# A helical minibinder against a GreA/GreB N-terminal domain-containing protein

Target sequence: MEEIRELTTLLESGIEEYEEQQKILQSERLKYIRLSMTDGFGKEEGDSKDSWLLHLKQLEDSLEVRVRALKRAVVELAESFKKVETEQ

Starting binder sequence: MSLLELIRIIKDLFEQVLELLEEFDERYAEEESIFMYLVRKYIKIVKKAIKLLKKEEKKLEEEEARRARQ

Here is the predicted structure of the unmutated complex.
């Protein structure tokens, strides 16, 4: 059961790292939008920067749903491990 | 809910995340930007997590199978 404790710790740390990197990603996306508003930044027809930014936002939204579910599941895993440890 | 069930739920969620990230990476594979760097970093982290979760899943399945033969 020591391996489950280590797994839980890794998952918690990984989720925290993801959330921190997601803030960086969101900040970079907003900077990119601001630069495109000042012009000279890929104002072309077809597969424009706007399409790429839309798909990036869609990815972020889809990931957020799953990451929230992951956080809840990892909390339940950690609590289940504590119950097993206490009953020993 | 059992530990095995929780491990499977977490594994399935990470597999869904990996699919989303790999689809985005494939579509924009030629983009060289901080965004793609972060996407690829996430892919590596998620693949590692899935590998560990599969290892634990198999271990718990073997333990349950052994205890069922009391």
């Amino acid at each position: 059961m020591e391996e489950i404790r280590e797994l839980t710790t890794l998952l918690e740390s990984g989720i925290e790292e993801y959330e921190e990197q997601q803030k960086i990603l969101q900040s970079e996306r907003l900077k990119y939008i601001r630069l495109s508003m000042t012009d000279g930044f890929g104002k072309e027809e077809g597969d424009s920067k706007d399409s790429w930014l839309l798909h990036l936002k869609q990815l972020e939204d889809s990931l957020e749903v799953r990451v929230r579910a992951l956080k809840r599941a990892v909390v339940e895993l950690a609590e289940s491990f504590k119950k097993v440890e206490t009953e020993q | 809910m059992s530990l095995l069930e929780l491990i499977r739920i977490i594994k399935d969620l990470f597999e869904q995340v990996l699919e989303l990230l790999e689809e985005f990476d494939e579509r924009y594979a030629e983009e060289e930007s901080i965004f793609m760097y972060l996407v690829r970093k996430y892919i590596k982290i998620v693949k590692k997590a899935i590998k560990l979760l599969k290892k634990e899943e198999k271990k718990l399945e073997e333990e349950e199978a052994r205890r069922a033969r009391q």

The target is a transcription elongation factor GreA/GreB N-terminal domain-containing protein, possibly a single domain of it. All structures and binding outcomes here are computed, not measured.

The 70-residue binder lays two helices along the target's helices. Binder helix 1 follows a largely hydrophobic stripe from target L77 past L70 and L63 to H55. The connecting loop meets target W52, and helix 2 runs back past target L25 and Q21 toward L7 and E3. Mutations always refer to the binder, and each mutant is made from, and compared with, the best design so far.

## The loop and the adjoining half of helix 1

The first mutant combines F24->V, Y28->I and F35->L. Binder F24 rests on target H55, L56 and L59, while loop residue Y28 lies against target W52 and hydrogen-bonds to H55. Binder F35, on helix 2, contacts target L25, E28, R29, W52 and L56. Predicted affinity falls sharply, and no reliable bound structure emerges. Smaller aliphatic side chains probably cannot cover the same surface as these rings, though their separate effects are unknown.

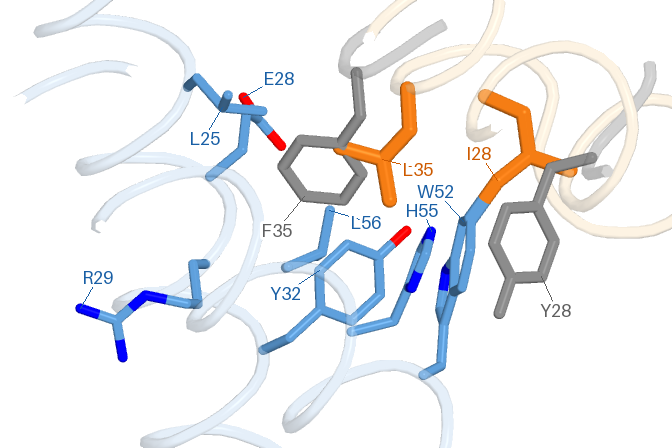
F35->L and Y28->I near target L25, W52, H55 and L56, with old side chains gray, new ones orange and target residues blue. The close-ups each come from a single predicted structure, whose polar contacts are dashed; some don't hold up in repeat predictions, and the text doesn't count them.

L20->V shortens a helix 1 side chain that sits against target S62, L63 and R66. This mutant is expected to be a weaker binder. Valine only grazes that patch, and binder Q16 loses its hydrogen bond to target R66. Leucine's extra reach seems to matter here.

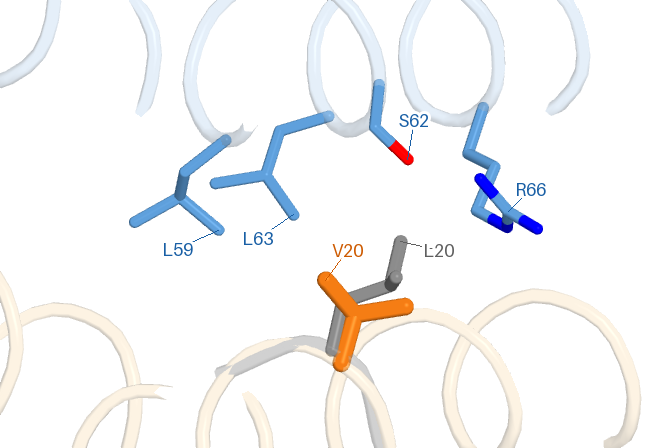
L20->V beside target L59, S62, L63 and R66.

Next door, L21->Q puts an amide in place of a leucine that touches target L63. Predicted affinity is about the same, and the starting design stays. Glutamine keeps the contact, suggesting that this position need not be strictly hydrophobic.

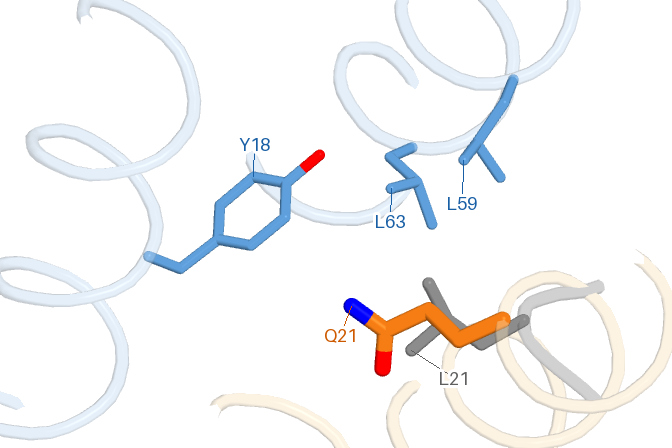
L21->Q with target Y18, L59 and L63.

Q16->D and Y28->M replace the binder's hydrogen-bond partners for target R66 and H55, respectively. The mutant is expected to be a much weaker binder and cannot be placed on the target with confidence. Methionine lacks tyrosine's ring and hydroxyl, a plausible cause, but the short, helix-disfavoring aspartate may also contribute.

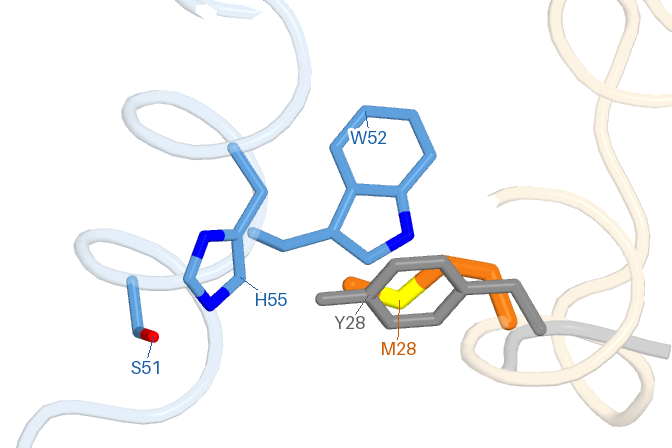
Y28->M near target S51, W52 and H55.

F14->L trims a helix 1 residue that contacts target L11 and L70. Predicted affinity rises, making this the best design so far. Leucine retains target L70 and lets go of L11, while binder L6 gains target A73. A few contacts elsewhere disappear, so the gain has no clear explanation; a smaller side chain may let the helix settle more comfortably.

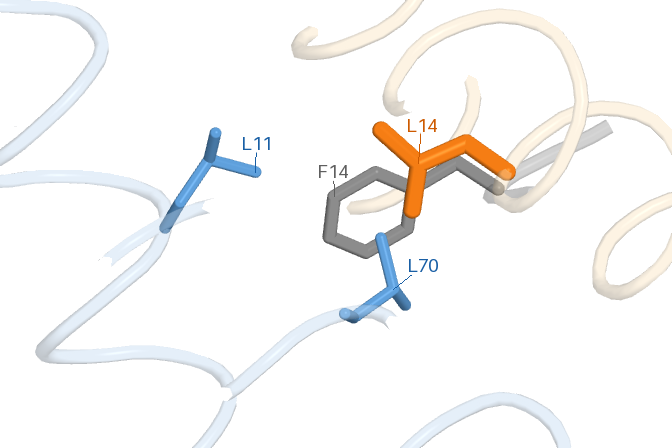
F14->L beside target L11 and L70.

With binder L14 carried forward, the next mutant makes L13->I, L14->V and L21->M. The first leucine touches target R66, A69 and L70, the second L70, and the third L59 and L63. Predicted affinity hardly moves, and the mutations are not kept. The replacements hold the same partners except target L59, so these positions appear to accept varied hydrophobic shapes.

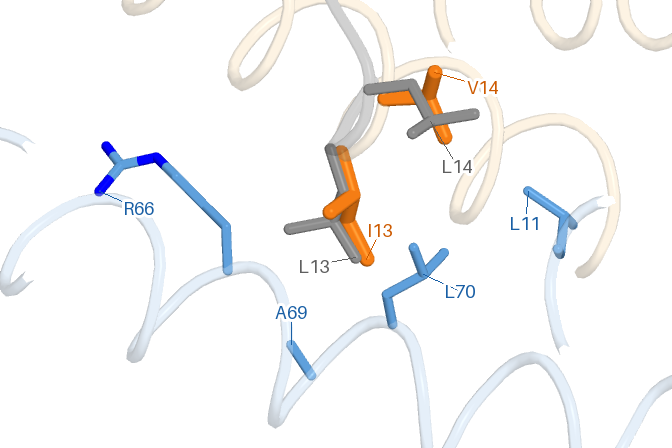
L13->I and L14->V with target L11, R66, A69 and L70.

F24->E and Y28->D put acids in place of the rings that cover target W52, H55, L56 and L59. Predicted affinity falls steeply, leaving no trustworthy model of the complex. The likely costs are lost aromatic packing and the need to strip water from carboxylates against a mostly nonpolar surface.

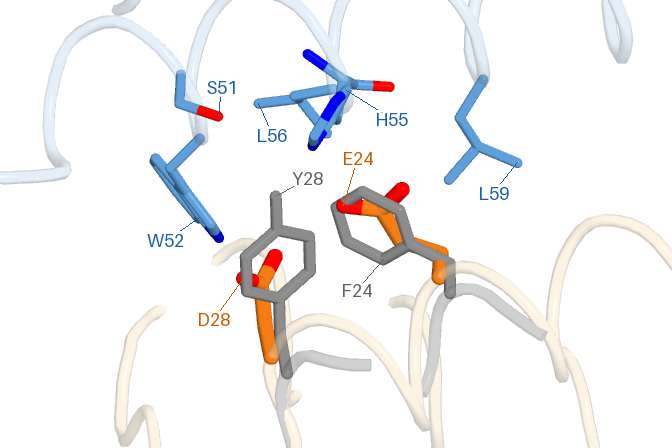
F24->E and Y28->D, laid onto the earlier design's pose, near target W52, H55, L56 and L59.

## Helix 2 and the target's N-terminal helix

L38->F enlarges a residue lying against target Q21 and L25. Predicted affinity is essentially unchanged, so leucine stays. The ring touches target Q21 but no longer L25, and its added bulk apparently finds nothing more to cover.

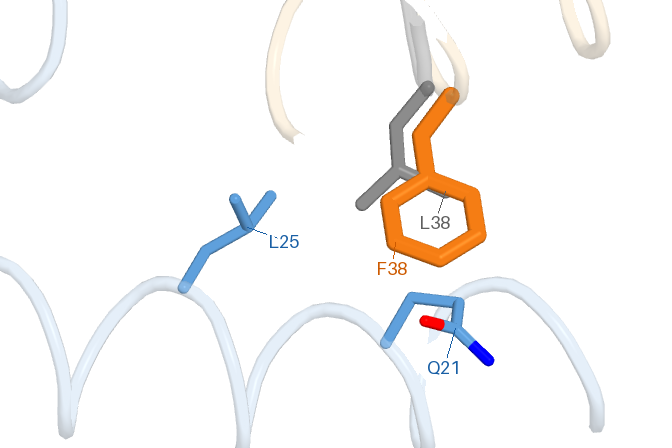
L38->F beside target Q21 and L25.

I45->F alters a residue that only brushes target E17. The mutant is expected to be a stronger binder and becomes the best design so far. Phenylalanine reaches target L10 and G14, and binder I10 picks up target L11. Because glycine has no side chain, it probably leaves a hollow on the target helix that the ring can fill.

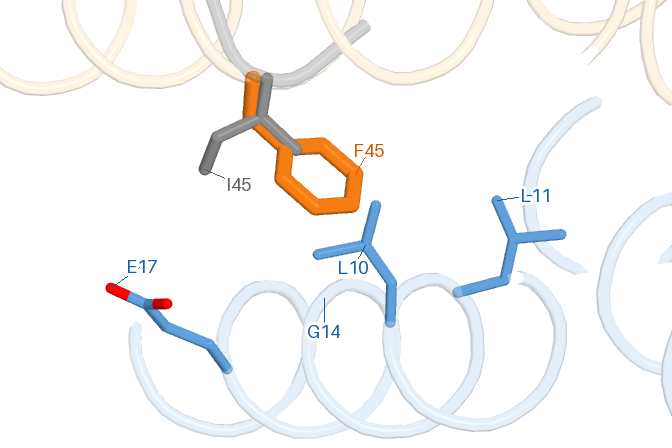
I45->F with target L10, L11, G14 and E17.

K59->R changes the lysine that forms a salt bridge with target E3. Predicted affinity holds about level, and lysine is retained. Arginine loses the bridge and makes only glancing contact with target M1 and I4, which suggests that this peripheral ion pair adds little.

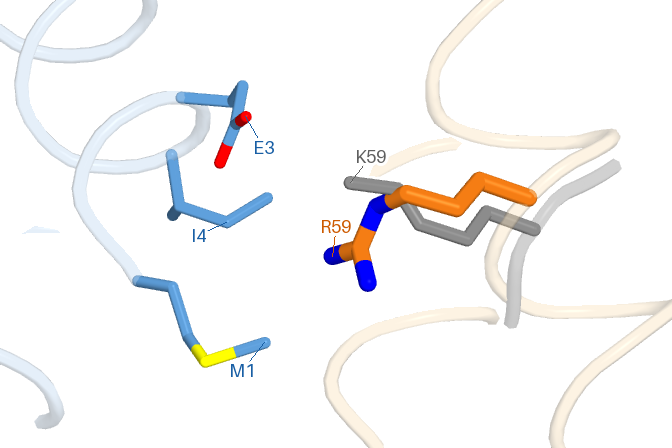
K59->R near target M1, E3 and I4.

## Along helix 1 and back to the loop

I10->F, V17->W and L20->R come together. Binder I10 nestles among target L11, L70, A73, V74 and L77. Binder V17 and L20 share target L63 and R66, with the leucine also reaching target S62. Predicted affinity falls a long way, and the binding mode becomes uncertain. The larger residues may overcrowd the helix face, and the new arginine may repel target R66.

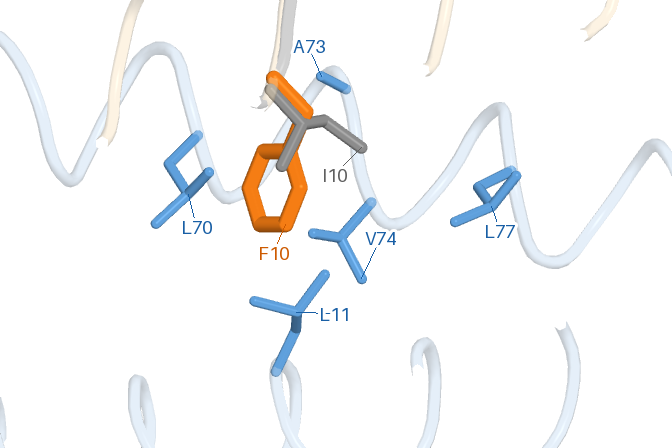
I10->F, laid onto the earlier design's pose, among target L11, L70, A73, V74 and L77.

Another mutant pairs V17->W with L6->Y, where leucine touches target E76 and L77. It is expected to be a weaker binder. Yet tyrosine hydrogen-bonds to target E76 and reaches S80, while tryptophan adds target Y18, V67 and a hydrogen bond to the L63 backbone. These contacts do not explain the decline, although fitting in the large rings could strain the interface.

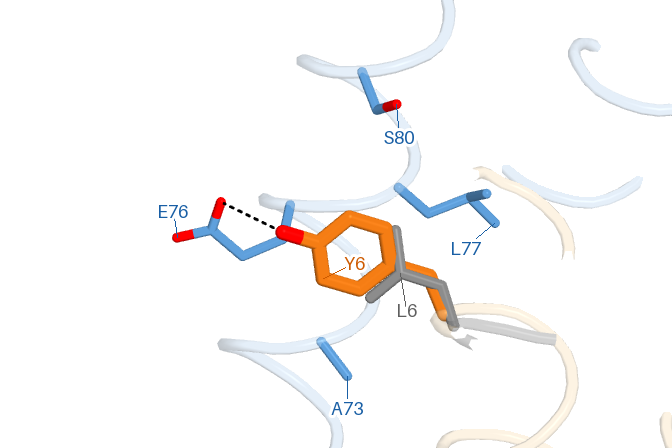
L6->Y beside target A73, E76, L77 and S80.

L3->M and V17->I change a leucine that currently touches target I4 and the valine against target L63 and R66. Predicted affinity rises, and both mutations are carried forward. Methionine keeps target I4 and extends to L77, S80, F81 and V84, while isoleucine keeps valine's partners. The flexible methionine's reach is a plausible reason, but a snugger fit from isoleucine could matter too.

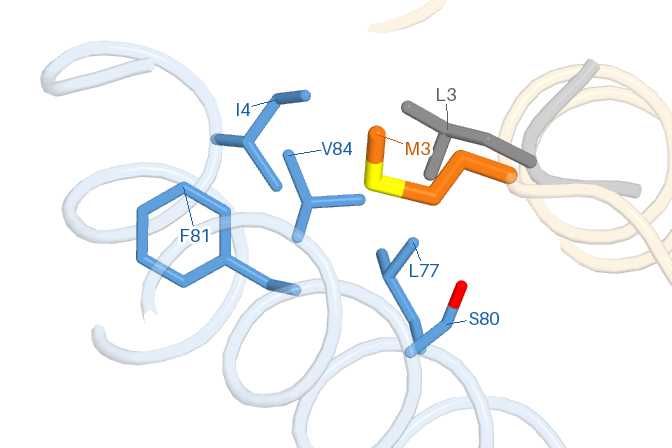
L3->M with target I4, L77, S80, F81 and V84.

The next mutant carries I17->E, E31->W and F35->I. Binder I17 contacts target L63 and R66, binder E31 leans on target W52, and binder F35 spans target L25, E28, R29, Y32, W52 and L56. Predicted affinity falls. The new glutamate and tryptophan keep their predecessors' partners, but the isoleucine misses target R29 and Y32. That reduced coverage, or a charge placed against target L63, may be responsible.

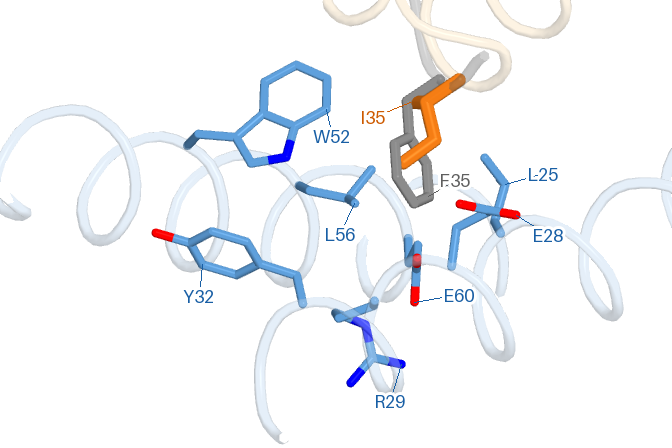
F35->I among target L25, R29, Y32, W52 and L56.

Y28->L, E31->M and S33->W all lie in the loop. The original residues border target W52, the serine only faintly, and the tyrosine also engages target H55. A far weaker binder is expected. Methionine stays on target W52 and tryptophan finds L56, but leucine loses H55 and scarcely reaches W52. Binder F24 and F35 shed contacts too, suggesting that the whole aromatic cluster is disturbed.

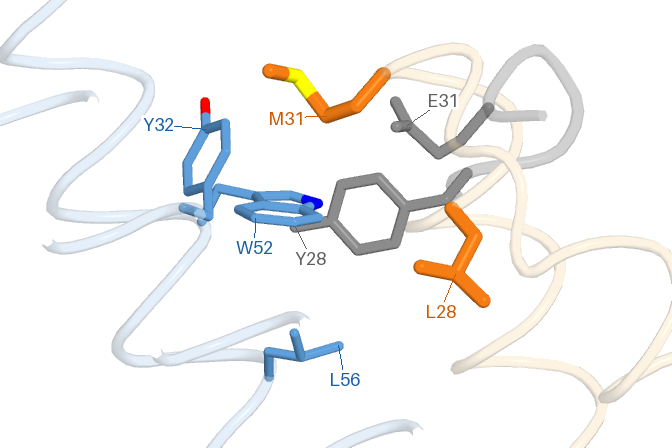
Y28->L and E31->M near target Y32, W52 and L56, with the old binder laid onto the new pose.

## The target's N-terminal helix and the patch around its L70

Y42->N, L53->A and E56->V alter helix 2 residues that touch target Y18, L7 and I4, respectively. Predicted affinity rises, and this mutant becomes the best design so far. Asparagine hydrogen-bonds to target Q21, alanine still meets L7, and valine fits against target E3, I4 and L7. The new hydrogen bond, added nonpolar packing and removal of an acid near target E3 could each help, but none is tested alone.

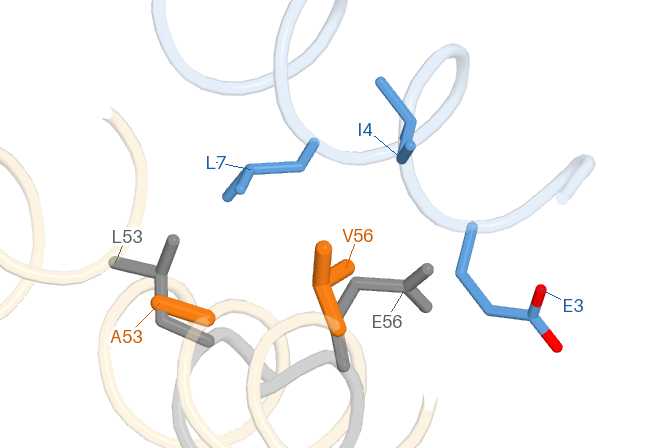
E56->V and L53->A beside target E3, I4 and L7.

On helix 1, L13->Y replaces a leucine resting on target R66, A69 and L70. Predicted affinity shows no real change, and leucine remains. Tyrosine meets the same residues, consistent with a tolerant position at the interface's edge.

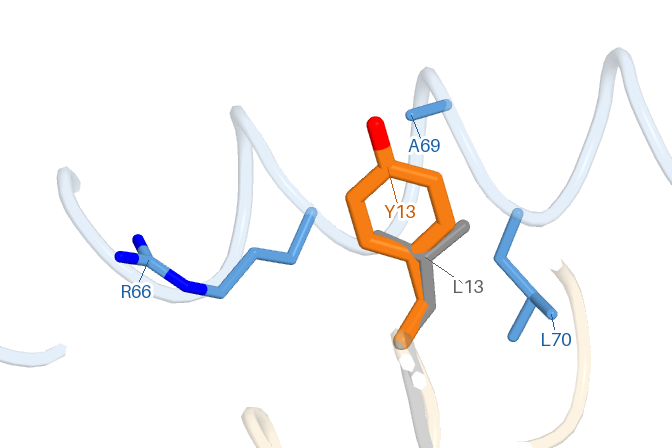
L13->Y with target R66, A69 and L70.

## The whole interface

The best design overall carries L3->M, F14->L, V17->I, Y42->N, I45->F, L53->A and E56->V, and is expected to be a much stronger binder than the start.

Final binder sequence: MSMLELIRIIKDLLEQILELLEEFDERYAEEESIFMYLVRKNIKFVKKAIKLAKKVEKKLEEEEARRARQ

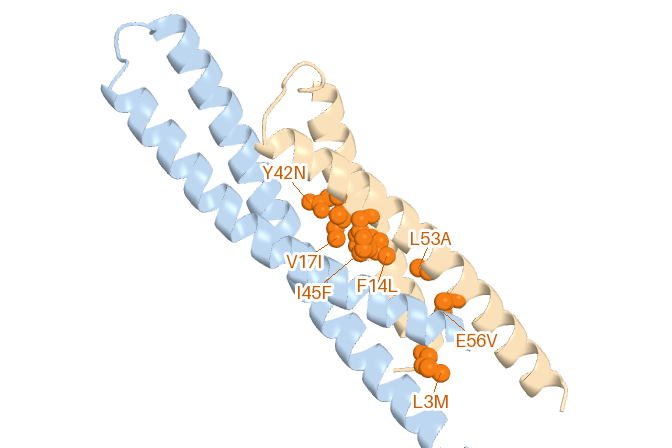
The final complex, with the target pale blue, the binder pale orange and side chains that differ from the start as orange spheres.

The predictions favor keeping the binder's aromatic F24, Y28 and F35 around target W52, H55 and L56. Every mutant that replaces Y28 loses much predicted affinity, though each has other mutations too. Along binder helix 1, they favor medium-sized aliphatic side chains: I10, L14, L20 and, tested as a pair, M3 and I17. On binder helix 2, they favor F45 over target G14, plus the combination of polar N42, small A53 and nonpolar V56. Binder positions 13, 21, 38 and 59 tolerate the substitutions tried.

The predictions argue against shortening binder L20, trading the aromatic cluster for smaller or acidic residues, and combinations that put large rings or charges at binder positions 10, 17 and 20. They favor side chains sized to the space available, since extra contacts alone do not ensure higher predicted affinity.